A nanobody against an SHSP domain-containing protein from Holdemania massiliensis

The surface we are looking at belongs to an SHSP domain-containing protein from Holdemania massiliensis, and our sequence may be just one domain of it. The binder, a nanobody, covers a patch of strands and loops, along with the very start of the target chain.

Here is the target: MPDPNTRLNGEWTLPRTNQDFTIDINKNELILSGRIPETISIQQLSEDVIVINSSFISEIGLYRYELDQDHLLLYPLYRDNPEKGYITVIRPDSE

And here is the starting nanobody: QVQLQESGGGLVQAGGSLRLSCAASGNTFKDLIMGWYRQAPGKEREFVAAITPNGSTAYADSVKGRFTISRDNAKNTVYLQMNSLKPEDTAVYYCASTVGRYWGQGTQVTVSS

Backbone model:
Amino acid sequence: MPDPNTRLNGEWTLPRTNQDFTIDINKNELILSGRIPETISIQQLSEDVIVINSSFISEIGLYRYELDQDHLLLYPLYRDNPEKGYITVIRPDSE
Amino acid sequence: QVQLQESGGGLVQAGGSLRLSCAASGNTFKDLIMGWYRQAPGKEREFVAAITPNGSTAYADSVKGRFTISRDNAKNTVYLQMNSLKPEDTAVYYCASTVGRYWGQGTQVTVSS
Repeated sequence: MPDPNTRLNGEWTLPRTNQDFTIDINKNELILSGRIPETISIQQLSEDVIVINSSFISEIGLYRYELDQDHLLLYPLYRDNPEKGYITVIRPDSE
Repeated sequence: QVQLQESGGGLVQAGGSLRLSCAASGNTFKDLIMGWYRQAPGKEREFVAAITPNGSTAYADSVKGRFTISRDNAKNTVYLQMNSLKPEDTAVYYCASTVGRYWGQGTQVTVSS
């Protein structure tokens, strides 16, 4: 079993939908922010592969990831078309 | 081409069980992350379960505790044991691999109340 990558922890925003969420990879939890917060399972399967047990990012739910500065890049696995690219998730502005 | 062939679907009463199989051909199965997805009429395809080459697993919250994914690398086959089935589990179930072109053709699971 891989050690959890704690750089995944903390607050994130999905810019396409303005959905904020918080990851605690040690607890396998992802909390969607909102009027009624929703807890979703997240699991690290390998050094660079995670599962997010929800379709709020995409229906695939299984991603290779990269951390690049304040960006989390998600590459959906099991693609029909390799040209679909990746999904960017960013840290919220702290202003 | 790499082919995935699902089998084991059918009609079952709520509370029942089914075991789905997915045979892979033309690939190095032992190195692949294998998965199961499902799609009900009028809904988007959703993640069900995945298994890594070394046997680590993950499940959708809706099936955790009821479904078990496993693999047999000698047979190039991945399985989905589905217990305590509910009408909400009714869907076409698709096998997937990290290098496959297709989700497989799918196998229908229908759970009657």

We number residues straight along each chain, without an antibody numbering scheme. All the structures are computed, and every shift in binding reflects how a prediction rates the interface, with nothing measured. Each design alters the current lead, initially the starting nanobody, for which no reliable binding position is predicted.

Design 1. We begin with V99R, and predicted binding is enhanced. The binder now has a modelled position on the target, yet Arg99, in its CDR3 loop, makes no lasting contact there. We have swapped a small hydrophobic side chain for a long, positive one, and the contacts do not tell us why that helps. This becomes the current lead.

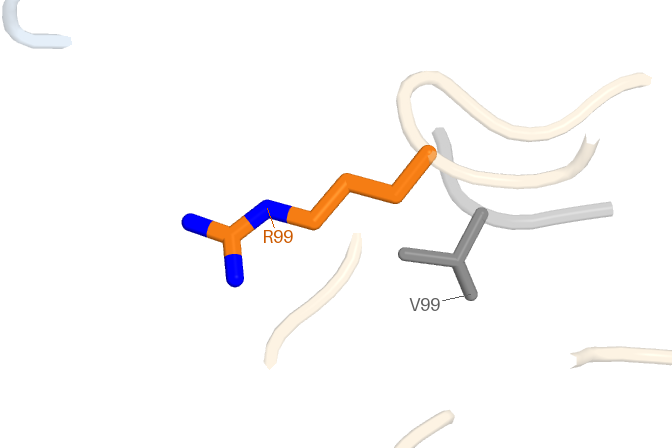
V99R, with the earlier binder overlaid on the new pose and no target residue near enough to draw; in all close-ups the old side chain is gray, the new one orange and target residues blue. Throughout, dashed lines are the polar contacts of just the one model drawn; the discussion ignores those that don't recur across predictions.

Design 2. With A58Y, binding is expected to fall sharply relative to the current lead. The binder's Ala58, in CDR2, nestles against the target's Leu45 and Val51, whereas the tyrosine variant cannot be placed reliably. A spot that suits a methyl group probably has no room for an aromatic ring.

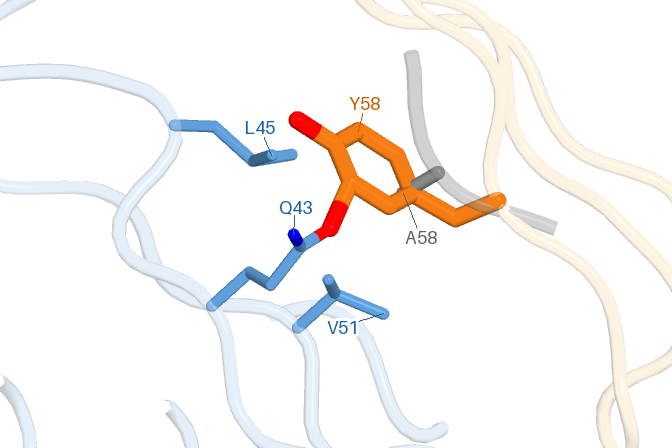
A58Y with the target's Gln43, Leu45 and Val51.

Design 3. In silico, T98S should lower affinity. Thr98, in CDR3, rests against the target's Leu77, and with serine the binding position becomes uncertain. Serine keeps the hydroxyl but lacks the methyl group, so that small nonpolar contact seems to matter. We keep threonine.

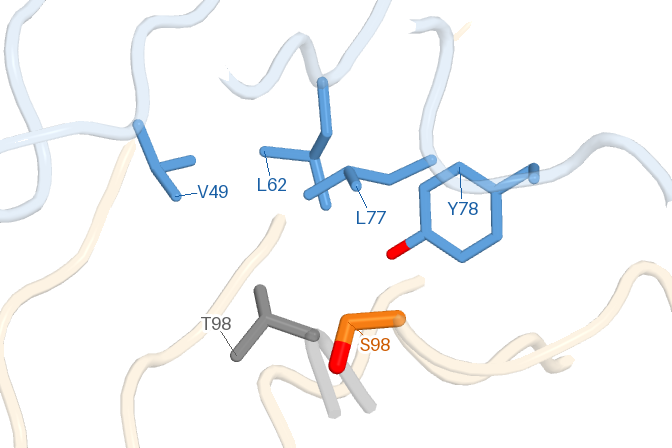
T98S with the target's Val49, Leu62, Leu77 and Tyr78.

Design 4. With L32D/T52V, the modelled association improves. Position 32, in CDR1, has no consistent contact as either leucine or aspartate. Position 52, in CDR2, lies against the target's Leu45 both times, and replacing a hydroxyl with a methyl plausibly suits that greasy neighbour. Meanwhile the binder's Thr98 reaches the target's Leu62, and Arg99 forms a salt bridge with the target's Asp48. We cannot divide the credit, and both changes enter the current lead.

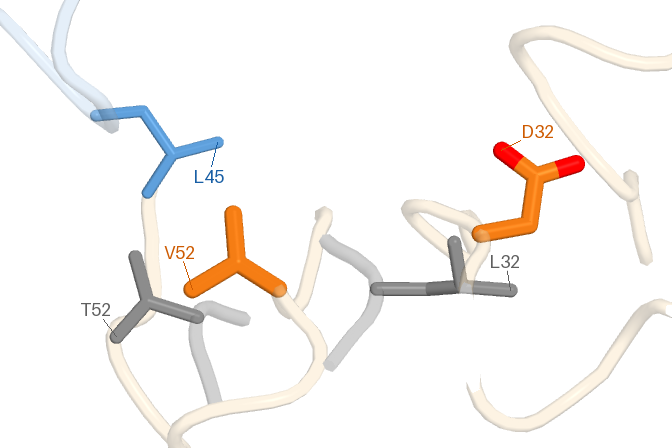
L32D/T52V with the target's Leu45.

Design 5. What happens to predicted binding with S56Y is that it stays about level. Ser56, in CDR2, only grazes the target's Met1 and Leu45. Tyrosine leans on Met1 and hydrogen-bonds to its backbone, but a chain end is often mobile, which may make it a poor anchor. Serine stays.

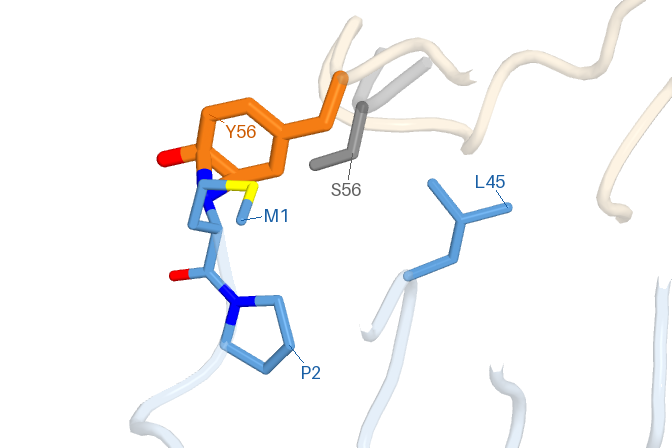
S56Y with the target's Met1, Pro2 and Leu45.

Design 6. Next comes A50Q, and computed affinity is much worse. Ala50, in CDR2, sits against the target's Leu62, and with glutamine no dependable arrangement emerges. The likely trouble is a longer, polar side chain pushed into a snug hydrophobic space.

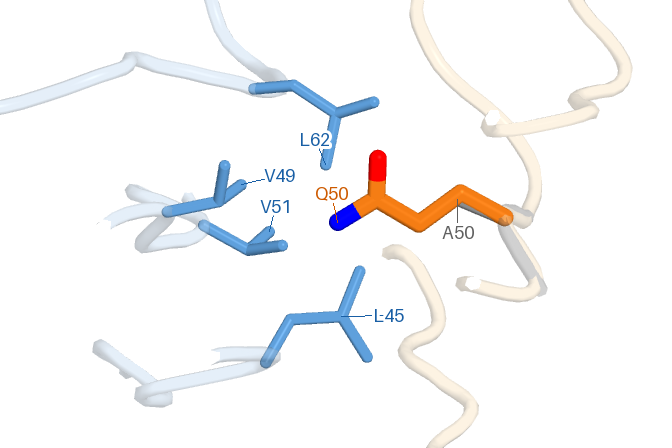
A50Q, with the variant overlaid on the earlier design's pose, beside the target's Leu45, Val49, Val51 and Leu62.

Design 7. Here we examine R101K, and predicted binding is essentially unaffected. Arg101, in CDR3, just brushes the target's Arg79, while lysine makes no persistent contact. The positive charge is conserved and the position looks peripheral, so little seems to be at stake. Arginine remains.

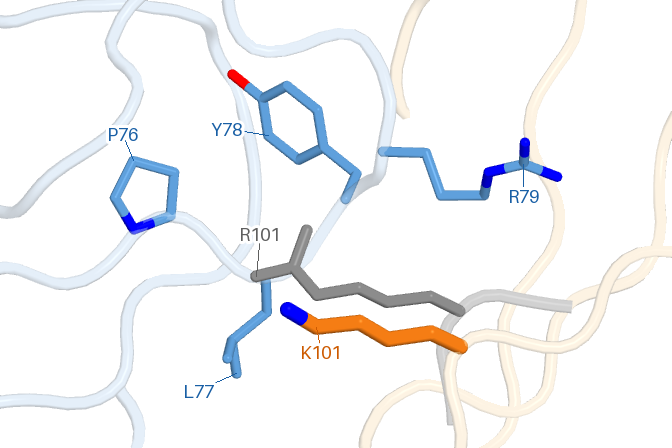
R101K with the target's Pro76, Leu77, Tyr78 and Arg79.

Design 8. With T57H, binding is expected to increase over the current lead. This CDR2 residue hydrogen-bonds to the target's Gln43 through its own backbone, before and after. Elsewhere, the binder's Asp61 gains a hydrogen bond to the target's Asn53, and Ala58 loses touch with the target's Leu45. Histidine adds no contact of its own, so the benefit may come from a subtle reseating of the loop. We carry it forward.

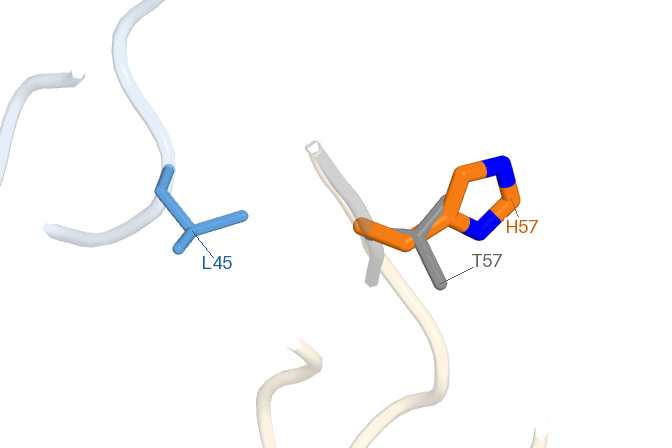
T57H with the target's Leu45.

Design 9. In silico, T98N/R99V should lower affinity greatly. In CDR3, Asn98 meets the target's Tyr78 where threonine met Leu77, and Val99 cannot keep the salt bridge to Asp48. The binder's framework residue Phe47 also comes away from the target's Ile60, Gly61 and Leu62. New contacts, from the binder's Tyr37 to Ile60 and from its Ala58 and Tyr59 to Gln43, apparently do not compensate. Either change could be responsible, and we keep neither.

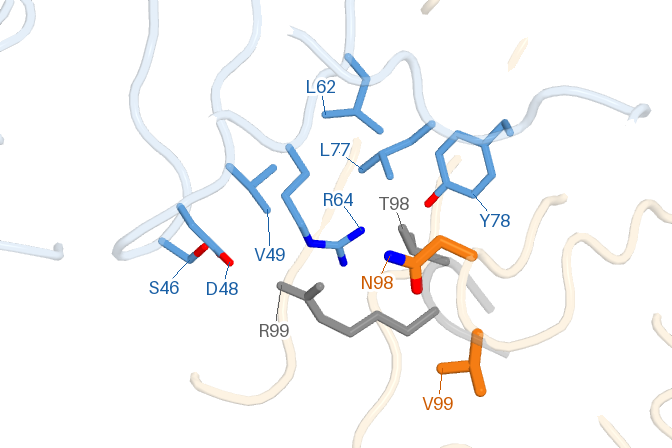
T98N/R99V with the target's Asp48, Leu62, Leu77 and Tyr78.

Design 10. With I33T, the modelled association deteriorates badly. Ile33, in CDR1, presses against the target's Val49, and the threonine variant finds no convincing placement. Threonine is branched like isoleucine but shorter and polar, so it presumably leaves this hydrophobic contact unfilled.

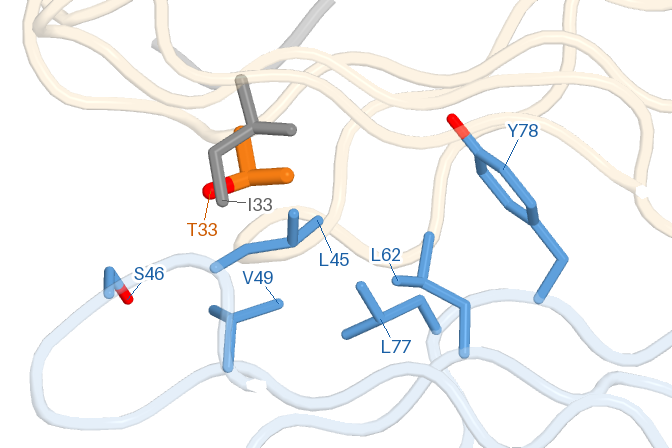
I33T with the target's Leu45, Val49 and Leu62.

Design 11. With Y59R/T98Q, predicted binding goes down. Position 59, in CDR2, keeps its backbone hydrogen bond to the target's Asn53, while Gln98 lies against the target's Leu62 in place of threonine's contact with Leu77. The binder's Asp61 loses its hydrogen bond to Asn53, and its Glu44 comes close to the target's Glu59, pairing two negative charges. Any of these could contribute, and the current lead stands.

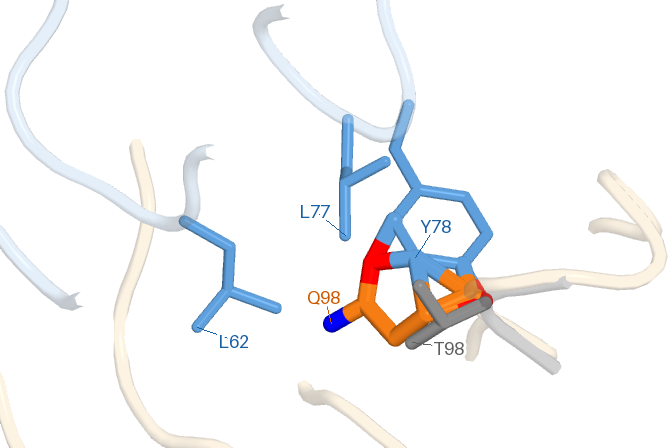
The T98Q change with the target's Leu62, Leu77 and Tyr78.

Design 12. Now take S56K, where computed affinity is roughly maintained. In the current lead, Ser56 hydrogen-bonds to the backbone of the target's Met1. Lysine bonds to the backbone of the target's Gln44 instead and lays its chain along Leu45. That looks like an even trade, and we keep serine.

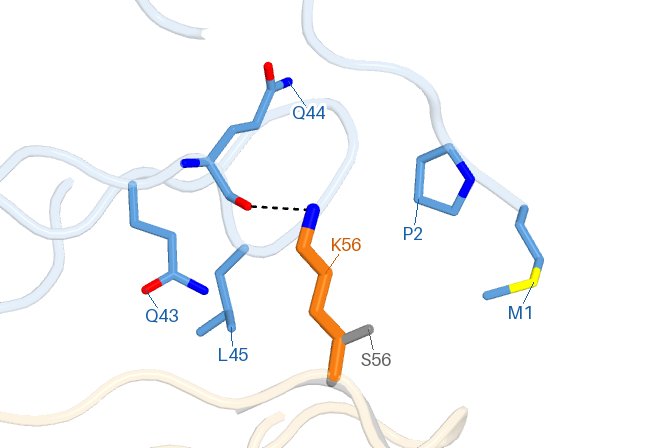
S56K with the target's Met1, Gln44 and Leu45.

Design 13. We turn to S97A, which leaves predicted binding much the same. Ser97, in CDR3, skims the target's Tyr78, and alanine has no regular partner. The hydroxyl seems to contribute little, and the change is not adopted.

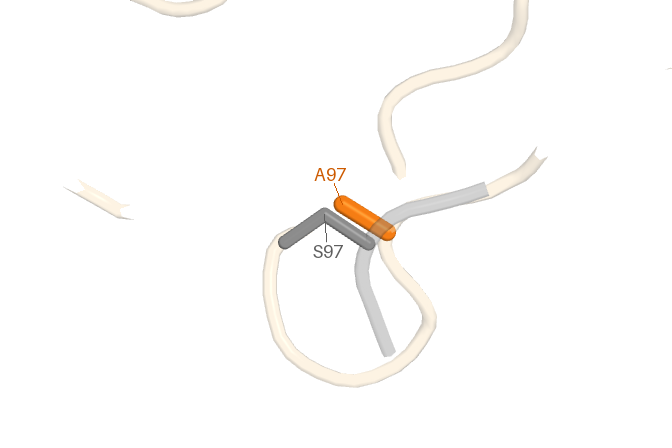
S97A, with no target residue close enough to be drawn.

Design 14. With G35N/V52I, binding is expected to drop far below the current lead. Gly35, in CDR1, lightly touches the target's Tyr78, and Val52 sits against the target's Leu45. With both enlarged, the binder has no reliable position. Crowding is a reasonable guess, especially where glycine had no side chain, but this pair cannot tell us where.

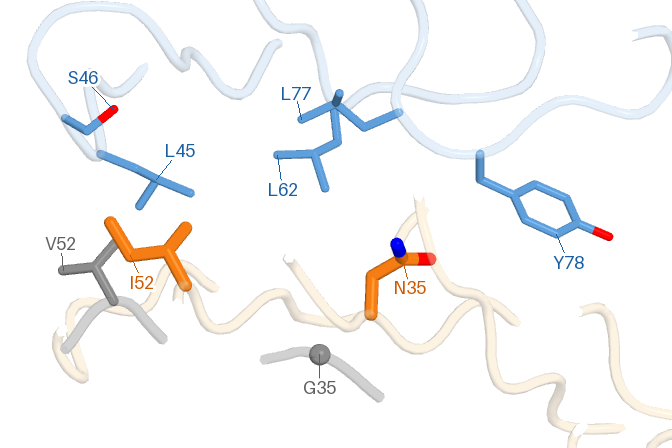
G35N/V52I with the target's Leu45, Leu62 and Tyr78.

Design 15. In silico, S56A should hardly alter affinity. Alanine gives up the hydrogen bond to the backbone of the target's Met1 and simply rests against that residue. Since tyrosine and lysine are also tolerated, position 56 appears to care little about size or charge. Serine stays again.

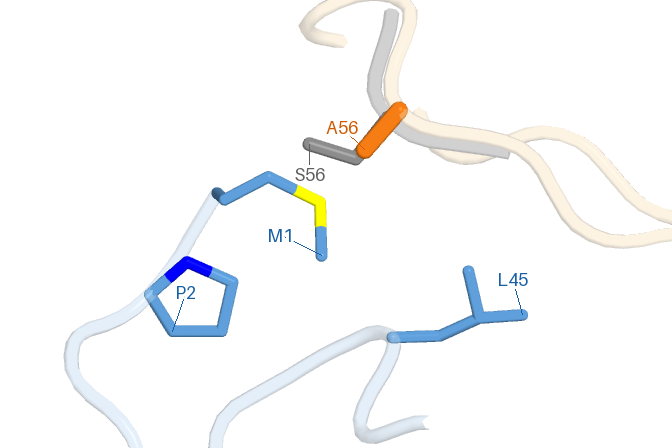
S56A with the target's Met1, Pro2 and Leu45.

Design 16. With V52I/Y59D, the modelled association weakens. Ile52 still meets the target's Leu45, but Asp59 has only a glancing contact with the target's Asn53, where tyrosine made a backbone hydrogen bond. The binder's Lys64 also loses its hydrogen bond to the target's Ser41. The damage lies along this polar edge, which suggests Y59D, although neither change is tested alone. Both are set aside.

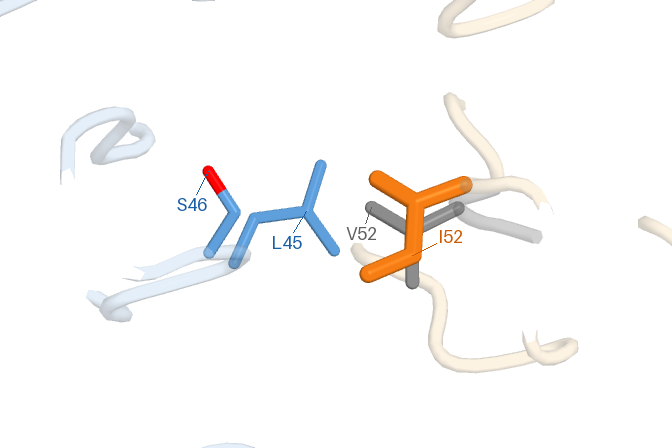
The V52I change with the target's Leu45 and Ser46.

Design 17. With I33V, predicted binding goes down steeply. Valine, one carbon shorter than isoleucine, scarcely reaches the target's Val49. The binder's Ala58 regains the target's Leu45, while Asp61 loses its hydrogen bond to the target's Asn53. Valine is nonpolar and still fares poorly, so reach appears to matter at position 33, beyond hydrophobicity alone.

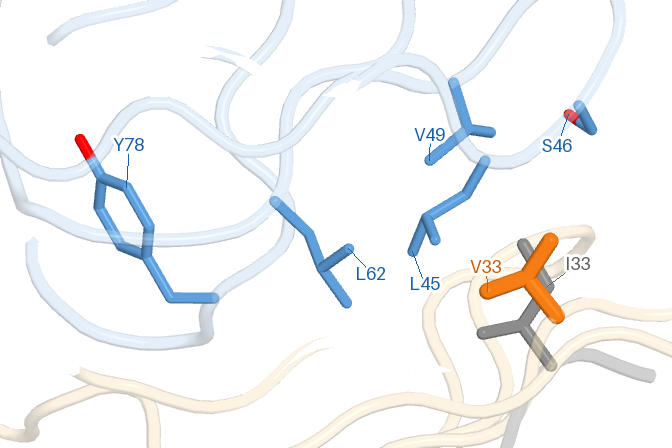
I33V with the target's Leu45, Val49 and Leu62.

Design 18. Consider S56M/R99V, for which computed affinity is far worse. Met56 trades serine's hydrogen bond for contact with the target's Met1 and Pro2, and Val99 forfeits the salt bridge to Asp48. The whole binder shifts, with its Ile33 leaving the target's Val49 and its Phe47 leaving Ile60 and Gly61. Given the tolerance at position 56 and the outcomes of designs 1 and 9, losing arginine is the likelier cause, though methionine is untested by itself.

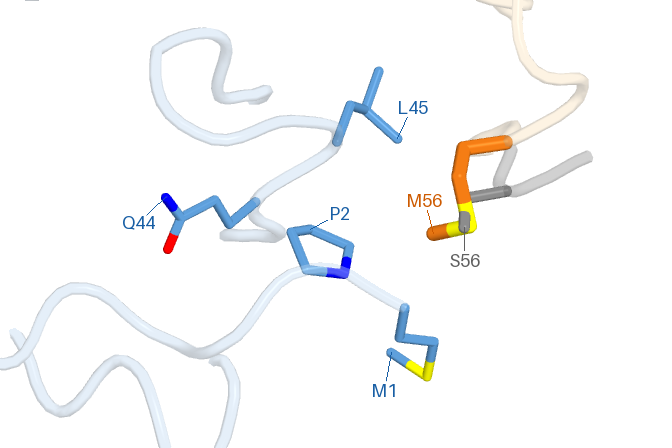
S56M/R99V with the target's Met1, Pro2, Gln44 and Leu45.

Design 19. Here we examine I33L, and predicted binding is about unchanged. Leucine keeps the contact with the target's Val49, although the binder's Ser56 loses its hydrogen bond to the backbone of the target's Met1. Leucine matches isoleucine in size, supporting the idea that this position needs enough nonpolar bulk, with some freedom in branching. Isoleucine stays.

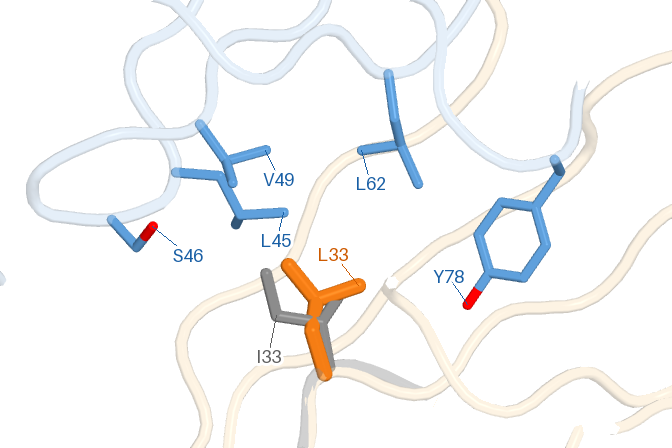
I33L with the target's Leu45, Val49 and Leu62.

The best design overall is therefore design 8, carrying L32D/T52V/T57H/V99R. Its predicted binding is far better than that of the start, though the modelled interface is only moderately confident.

Here is its sequence: QVQLQESGGGLVQAGGSLRLSCAASGNTFKDDIMGWYRQAPGKEREFVAAIVPNGSHAYADSVKGRFTISRDNAKNTVYLQMNSLKPEDTAVYYCASTRGRYWGQGTQVTVSS

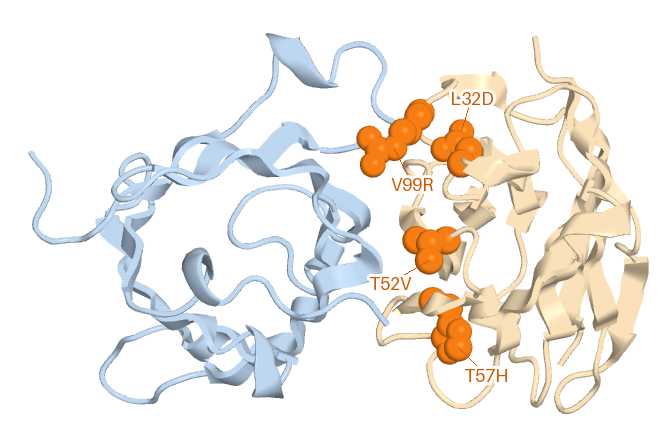
The whole final complex, with the target pale blue, the binder pale orange and the side chains that differ from the start as orange spheres.

So what does this target want? The predictions favor a close hydrophobic fit over its strands. That means isoleucine or leucine at binder position 33 for the target's Val49, small alanines at 50 and 58 for Leu62 and Val51, and valine at 52 for Leu45, though that valine arrives together with Asp32. The framework contributes too: the binder's Phe47 covers the target's Val51 and Ile60 through Leu62, while its Tyr37 and Trp103 join CDR3's Ala96 around the target's Tyr78.

Around that core, the predictions favor threonine at 98 against the target's Leu77, arginine at 99 opposite Asp48, and histidine at 57, whose advantage looks indirect. They also favor preserving the hydrogen bonds from the binder's His57 backbone to Gln43, from its Tyr59 backbone and Asp61 to Asn53, and from its Lys64 to Ser41. Binder positions 56, 97 and 101 tolerate the single changes tried, without gain.

What the predictions discourage is shortening the side chain at 33 or 98, adding bulk at 50 or 58, and giving up Arg99. Charged residues at 59 and asparagine at 35 are also suspect, although we see them only in paired changes.